Interviewer: The target is an anti-sigma factor antagonist: MNAVTFSPHPSERALVPFPPEIDFSNADGLLPLIMAQARPDSGRPPRVVVLDLTATQFMDSQGVRLINDVRRLLRPGARVSVVACPESVASRVLELTGLRRDIPVYDNLPEAMAA

The starting nanobody, numbered sequentially along its chain, is: QVQLVESGGGLVQPGGSLRLSCAASGFTFSYYGMNWVRQPPGKGLEWVSGIQAFNDRTTYADSVEGRFTIIRDNDKKMVYLQMTSLKTEDTAVYYCAKDTGGIFLSGGGTVQLSSEGQGTQVTVSS

Designer: The structures and binding outcomes here are all predictions, with no measurements behind them.

Interviewer: The first trial is G102K, where binder Gly102 grazes target Gln37. Is the variant expected to keep, gain or lose binding?

Designer: It is likely to lose a great deal. No reliable pose emerges, so I can only infer that lysine is hard to accommodate here.

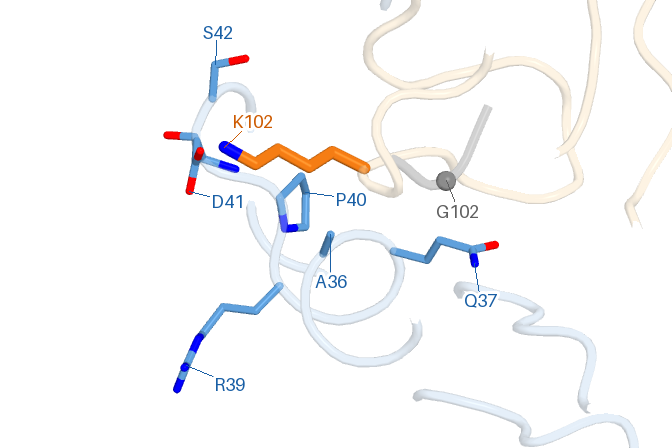
G102K overlaid on the earlier pose near target Gln37 and Pro40, with the old residue gray, the new orange and the target's blue. These views use one predicted model apiece and draw its polar contacts as dashes; the text counts only contacts that most of the models share.

Interviewer: Does G102F, at the same glycine, make the binder stick better?

Designer: No, predicted binding is worse. The ring rests against target Ala14, but that apparently cannot make up for glycine's small size or flexibility.

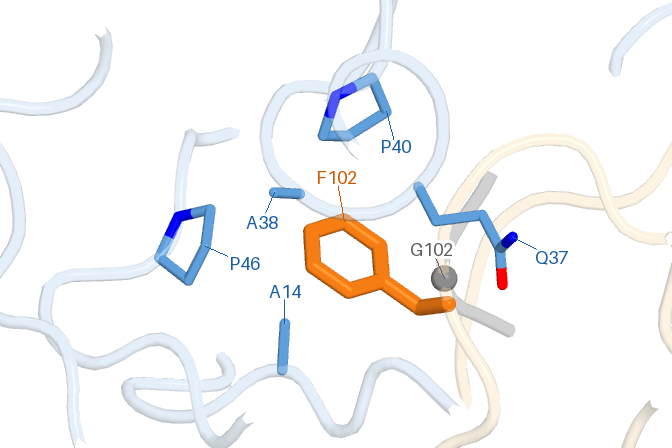
G102F with target Ala14, Gln37 and Pro40.

Interviewer: Binder Phe54 lies against target Pro17, Phe18, Pro19 and Pro20. Is binding diminished by F54Y?

Designer: Yes, it is predicted to be. The pose is uncertain, though an added hydroxyl may suit this nonpolar patch poorly.

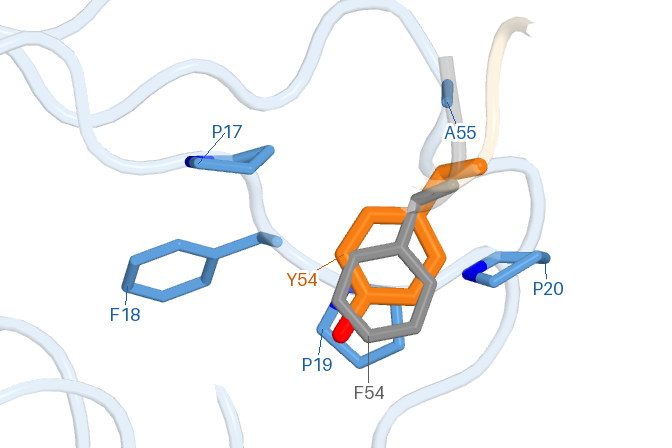
F54Y beside target Pro17 through Pro20.

Interviewer: Binder Thr100 brushes target Ala36 and Gln37. Would T100L make the binder better?

Designer: Probably, yes: computed binding improves, and this becomes the current lead. Leucine only skims target Ala3 and Ala36, so the contacts leave the gain unexplained.

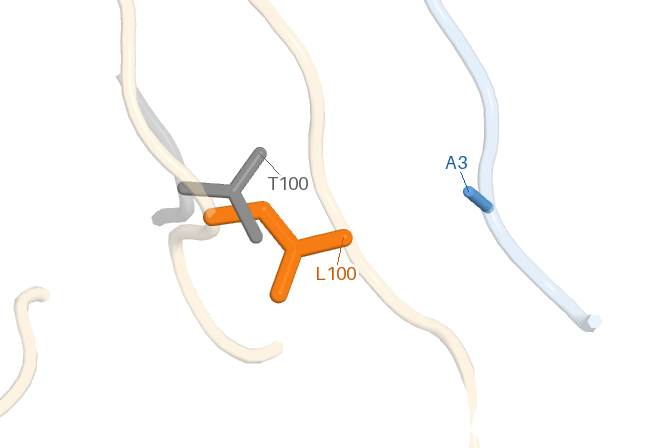
T100L with target Ala3.

Interviewer: Binder Ile103 holds no steady contact with the target. Should I103N keep, gain or lose binding?

Designer: It is predicted to gain a lot, and joins T100L in the current lead. Asparagine hydrogen-bonds to target Gln37 and the target Leu15 backbone. Elsewhere, binder Asp62 bonds to target His9, binder Gly102 pairs backbones with target Ala36, and binder Phe104 meets target Phe6. The small polar side chain may help seat the whole loop.

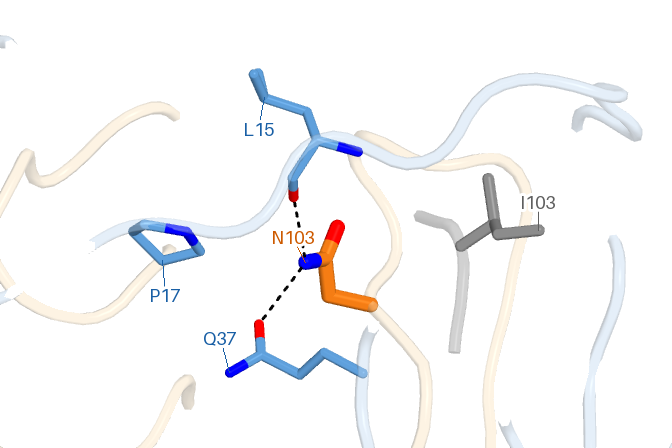
I103N with target Leu15, Pro17 and Gln37, the old binder overlaid on the new pose.

Interviewer: F54M replaces the binder's ring on target Pro17 through Pro20. Does it stick better?

Designer: No, modelled binding is far worse. Methionine touches target Pro17, Pro19 and Leu33, and the pose shifts, rearranging the contacts of binder Tyr31 and Tyr32. A flexible chain probably cannot hold this patch as the flat ring does.

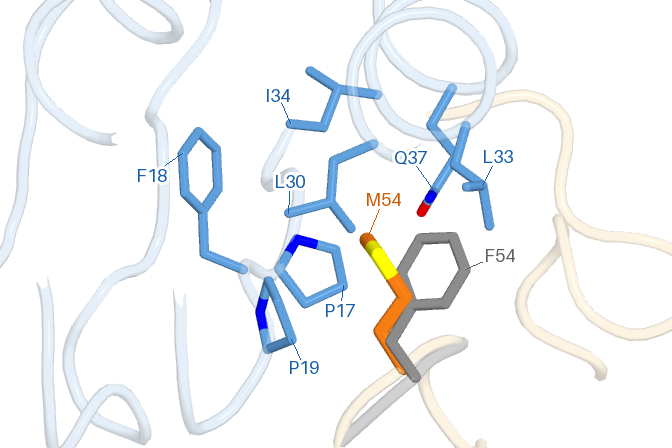
F54M with target Pro17, Pro19 and Leu33, the old binder overlaid on the new pose.

Interviewer: Binder Leu100 grazes target Met1, Ala3 and Ala36, while binder Gly102 bonds to that Ala36 backbone. Is binding diminished in L100W+G102L?

Designer: Yes, sharply, in the prediction. Tryptophan lies on target Met1 and Ala3, but the new leucine merely brushes target Gln37. The backbone bond goes, as do binder Asp62's bond to target His9 and binder Asn103's to target Gln37. I suspect the glycine replacement, though neither change is isolated.

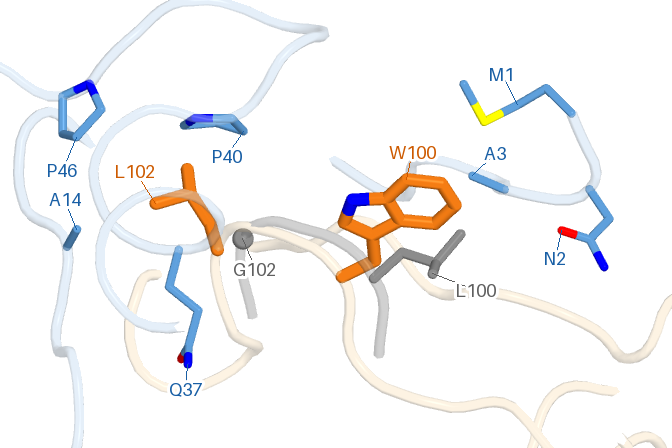
L100W+G102L with target Met1, Ala3 and Gln37.

Interviewer: Binder Arg57 forms a salt bridge with target Asp52, hydrogen-bonds to target Thr54 and leans on target Leu109. Would R57L be better?

Designer: Probably not; predicted binding is far worse. Leucine hardly reaches target Leu109 and cannot replace either polar interaction, which likely explains the loss.

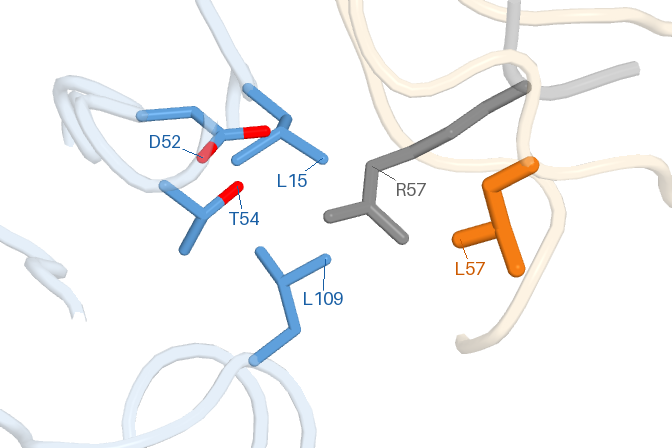
R57L with target Asp52, Thr54 and Leu109.

Interviewer: Binder Ala53 skims target Pro17, and binder Gly101 skims target Ala36 and Pro40. Is A53V+G101V expected to keep, gain or lose binding?

Designer: It is likely to lose heavily. The valines fit against those two prolines, but binder Trp47 and Phe104 leave target Pro8, and binder Asp62 leaves target His9. Bulk at either position may unsettle the wider interface.

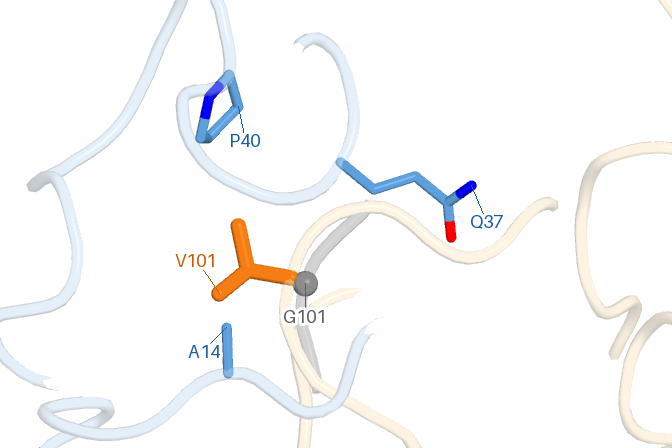
G101V with target Gln37 and Pro40, the old binder overlaid on the new pose.

Interviewer: Binder Asn55 hydrogen-bonds to target Asp52, and binder Gly102 to target Ala36. Does N55K+G102Y improve the grip?

Designer: No, computed binding is much worse, with no dependable pose. Tyrosine may crowd the glycine's site, but the lysine could also contribute.

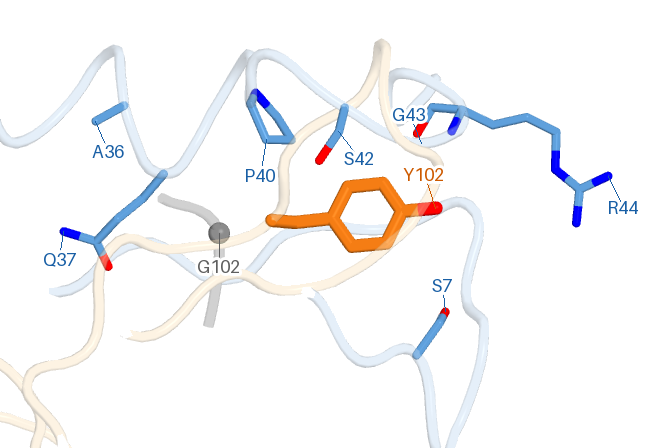
G102Y overlaid on the earlier pose near target Ala36, Gln37 and Pro40.

Interviewer: F54E replaces the binder's phenylalanine on target Pro17 through Pro20. Is binding diminished?

Designer: Yes, a large drop is predicted. The binder cannot be placed with confidence; burying a charge against nonpolar rings is presumably costly.

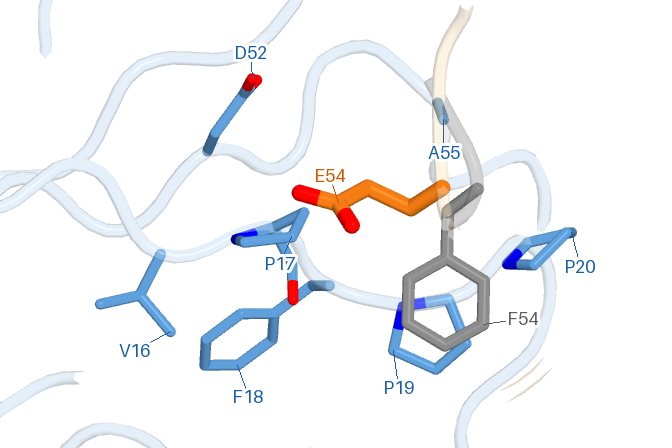
F54E overlaid on the earlier pose beside target Pro17 through Pro20.

Interviewer: Would F54N, a neutral change on that same patch, make the binder better?

Designer: Probably not; it looks far worse in the prediction, again without a trustworthy pose. Asparagine likely offers too little nonpolar surface.

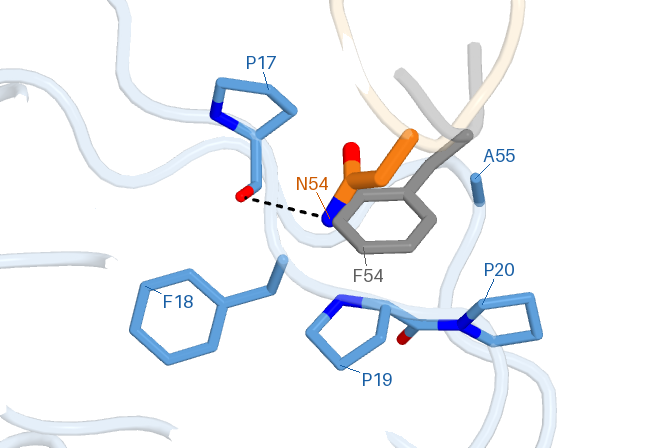
F54N with target Pro17 through Pro20 and Ala55.

Interviewer: G102E changes the binder glycine paired with target Ala36. Should it keep, gain or lose binding?

Designer: A large loss is expected. Glutamate only grazes target Ala36 and Gln37, and the backbone bond disappears, along with binder Asn103's bond to that glutamine. With such different side chains all faring poorly, glycine's size or backbone freedom seems to matter.

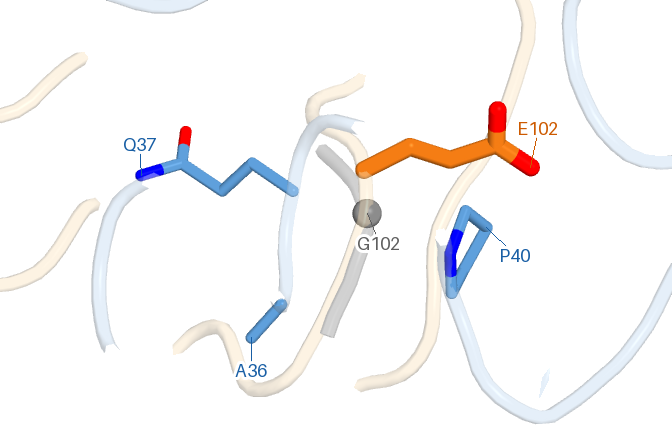
G102E with target Ala36, Gln37 and Pro40.

Interviewer: Binder Asn55 bonds to target Asp52, while binder Ser106 touches target Ala14 and bonds to the target Leu15 backbone. Does N55T+S106G stick better?

Designer: Yes, predicted binding improves, and both changes enter the current lead. Threonine rests on target Pro17, and glycine forms a backbone-to-backbone hydrogen bond with target His9. The packing, a freer loop or both could be responsible.

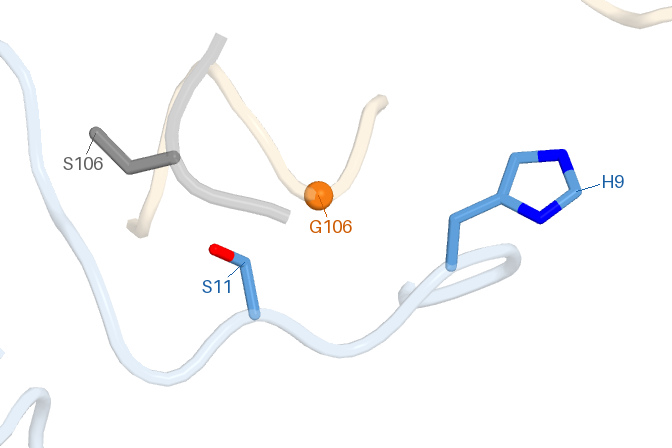
S106G with target His9 and Ser11, the old binder overlaid on the new pose.

Interviewer: In this lead, binder Phe54 still covers target Pro17 through Pro20. Does F54Y diminish binding here?

Designer: Yes, greatly, as modelled. Tyrosine touches the same residues, though binder Tyr31 loses target Leu30. The contacts hardly explain so large a drop; the hydroxyl may be costly to bury.

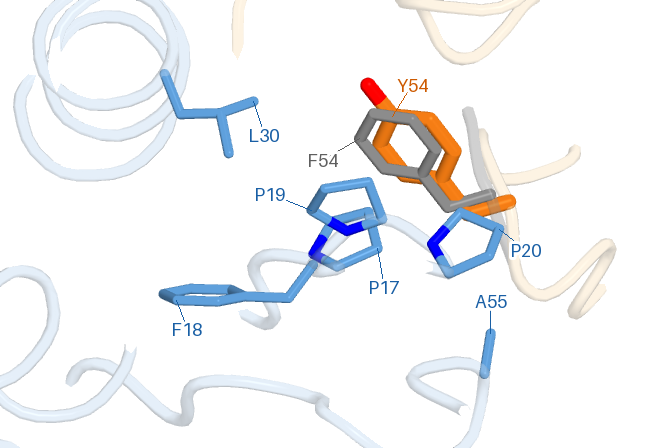
F54Y with target Pro17 through Pro20 and Leu30.

Interviewer: Binder Tyr31 hydrogen-bonds to target Asn26 and lies against target Leu30 and Leu33. Would Y31M be better?

Designer: Probably not; predicted binding looks about unchanged, so the current lead keeps tyrosine. Methionine retains only target Leu33, suggesting the other contacts are dispensable.

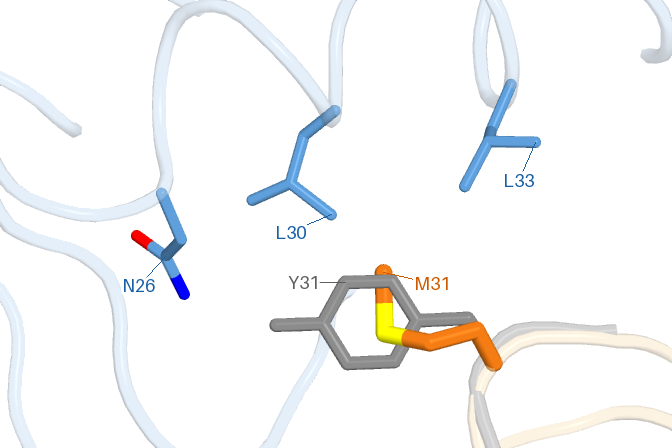
Y31M with target Asn26, Leu30 and Leu33.

Interviewer: Binder Arg57 engages target Asp52, Thr54 and Leu109, and binder Gly101 brushes target Ala36 and Gln37. Is R57V+G101F expected to keep, gain or lose binding?

Designer: It is likely to lose a great deal, and no reliable pose emerges. Removing the salt bridge and crowding the loop are both plausible causes.

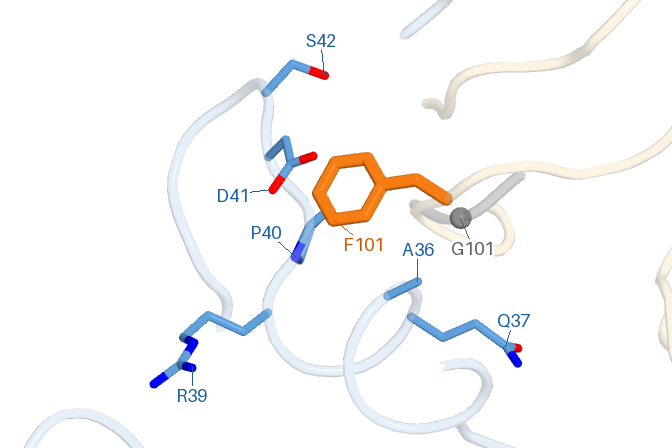
G101F overlaid on the earlier pose near target Ala36, Gln37 and Pro40.

Interviewer: Binder Tyr32 rests on target Leu33, and binder Phe54 on target Pro17 through Pro20. Does Y32R+F54Y make the binder stick better?

Designer: No, computed binding is far worse. The new tyrosine keeps its patch, but arginine only skims target Leu33, Ala36 and Gln37. The pose shifts, breaking hydrogen bonds to the backbones of target Leu15 and Ala36. F54Y alone already fares badly, so arginine's share is unclear.

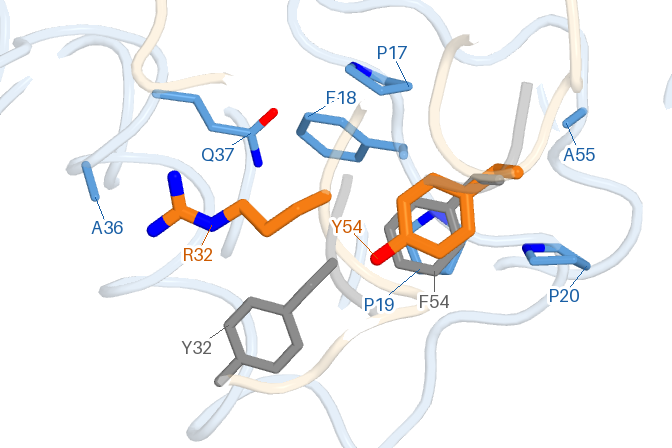
Y32R+F54Y with target Pro17 through Pro20, Ala36 and Gln37.

Interviewer: Which design ranks best overall?

Designer: T100L+I103N+N55T+S106G, which has a confidently modelled interface and is predicted to bind far better than the start: QVQLVESGGGLVQPGGSLRLSCAASGFTFSYYGMNWVRQPPGKGLEWVSGIQAFTDRTTYADSVEGRFTIIRDNDKKMVYLQMTSLKTEDTAVYYCAKDLGGNFLGGGGTVQLSSEGQGTQVTVSS

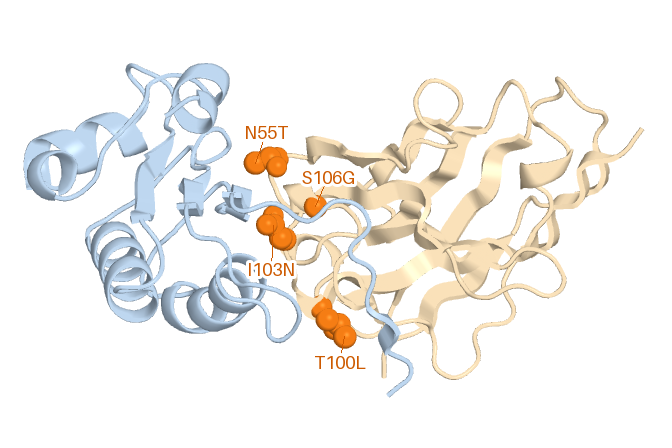
The final complex, with the target pale blue, the binder pale orange and side chains differing from the start as orange spheres.

Interviewer: What does this target want from a binder?

Designer: The predictions favor phenylalanine at binder position 54 on the target's proline-rich patch, and arginine at 57 opposite target Asp52. In the binder's long loop they favor glycine at 102 and asparagine at 103, which in the best design bonds to the backbones of target Ser11 and Arg13. Binder Leu100 helps, as do Thr55 and Gly106 taken together, while position 31 tolerates methionine.

The best design also retains backbone pairing from binder Gly109, Val111 and Leu113 to target Phe6, Val4 and Asn2, with binder Val37, Leu45 and Trp47 around that phenylalanine, though no trial varies these.

The predictions disfavor polar or flexible replacements at binder position 54, even tyrosine, as well as losing the arginine at 57 or adding a side chain at 102. Bulk at 101 also looks risky, although it appears only in paired changes.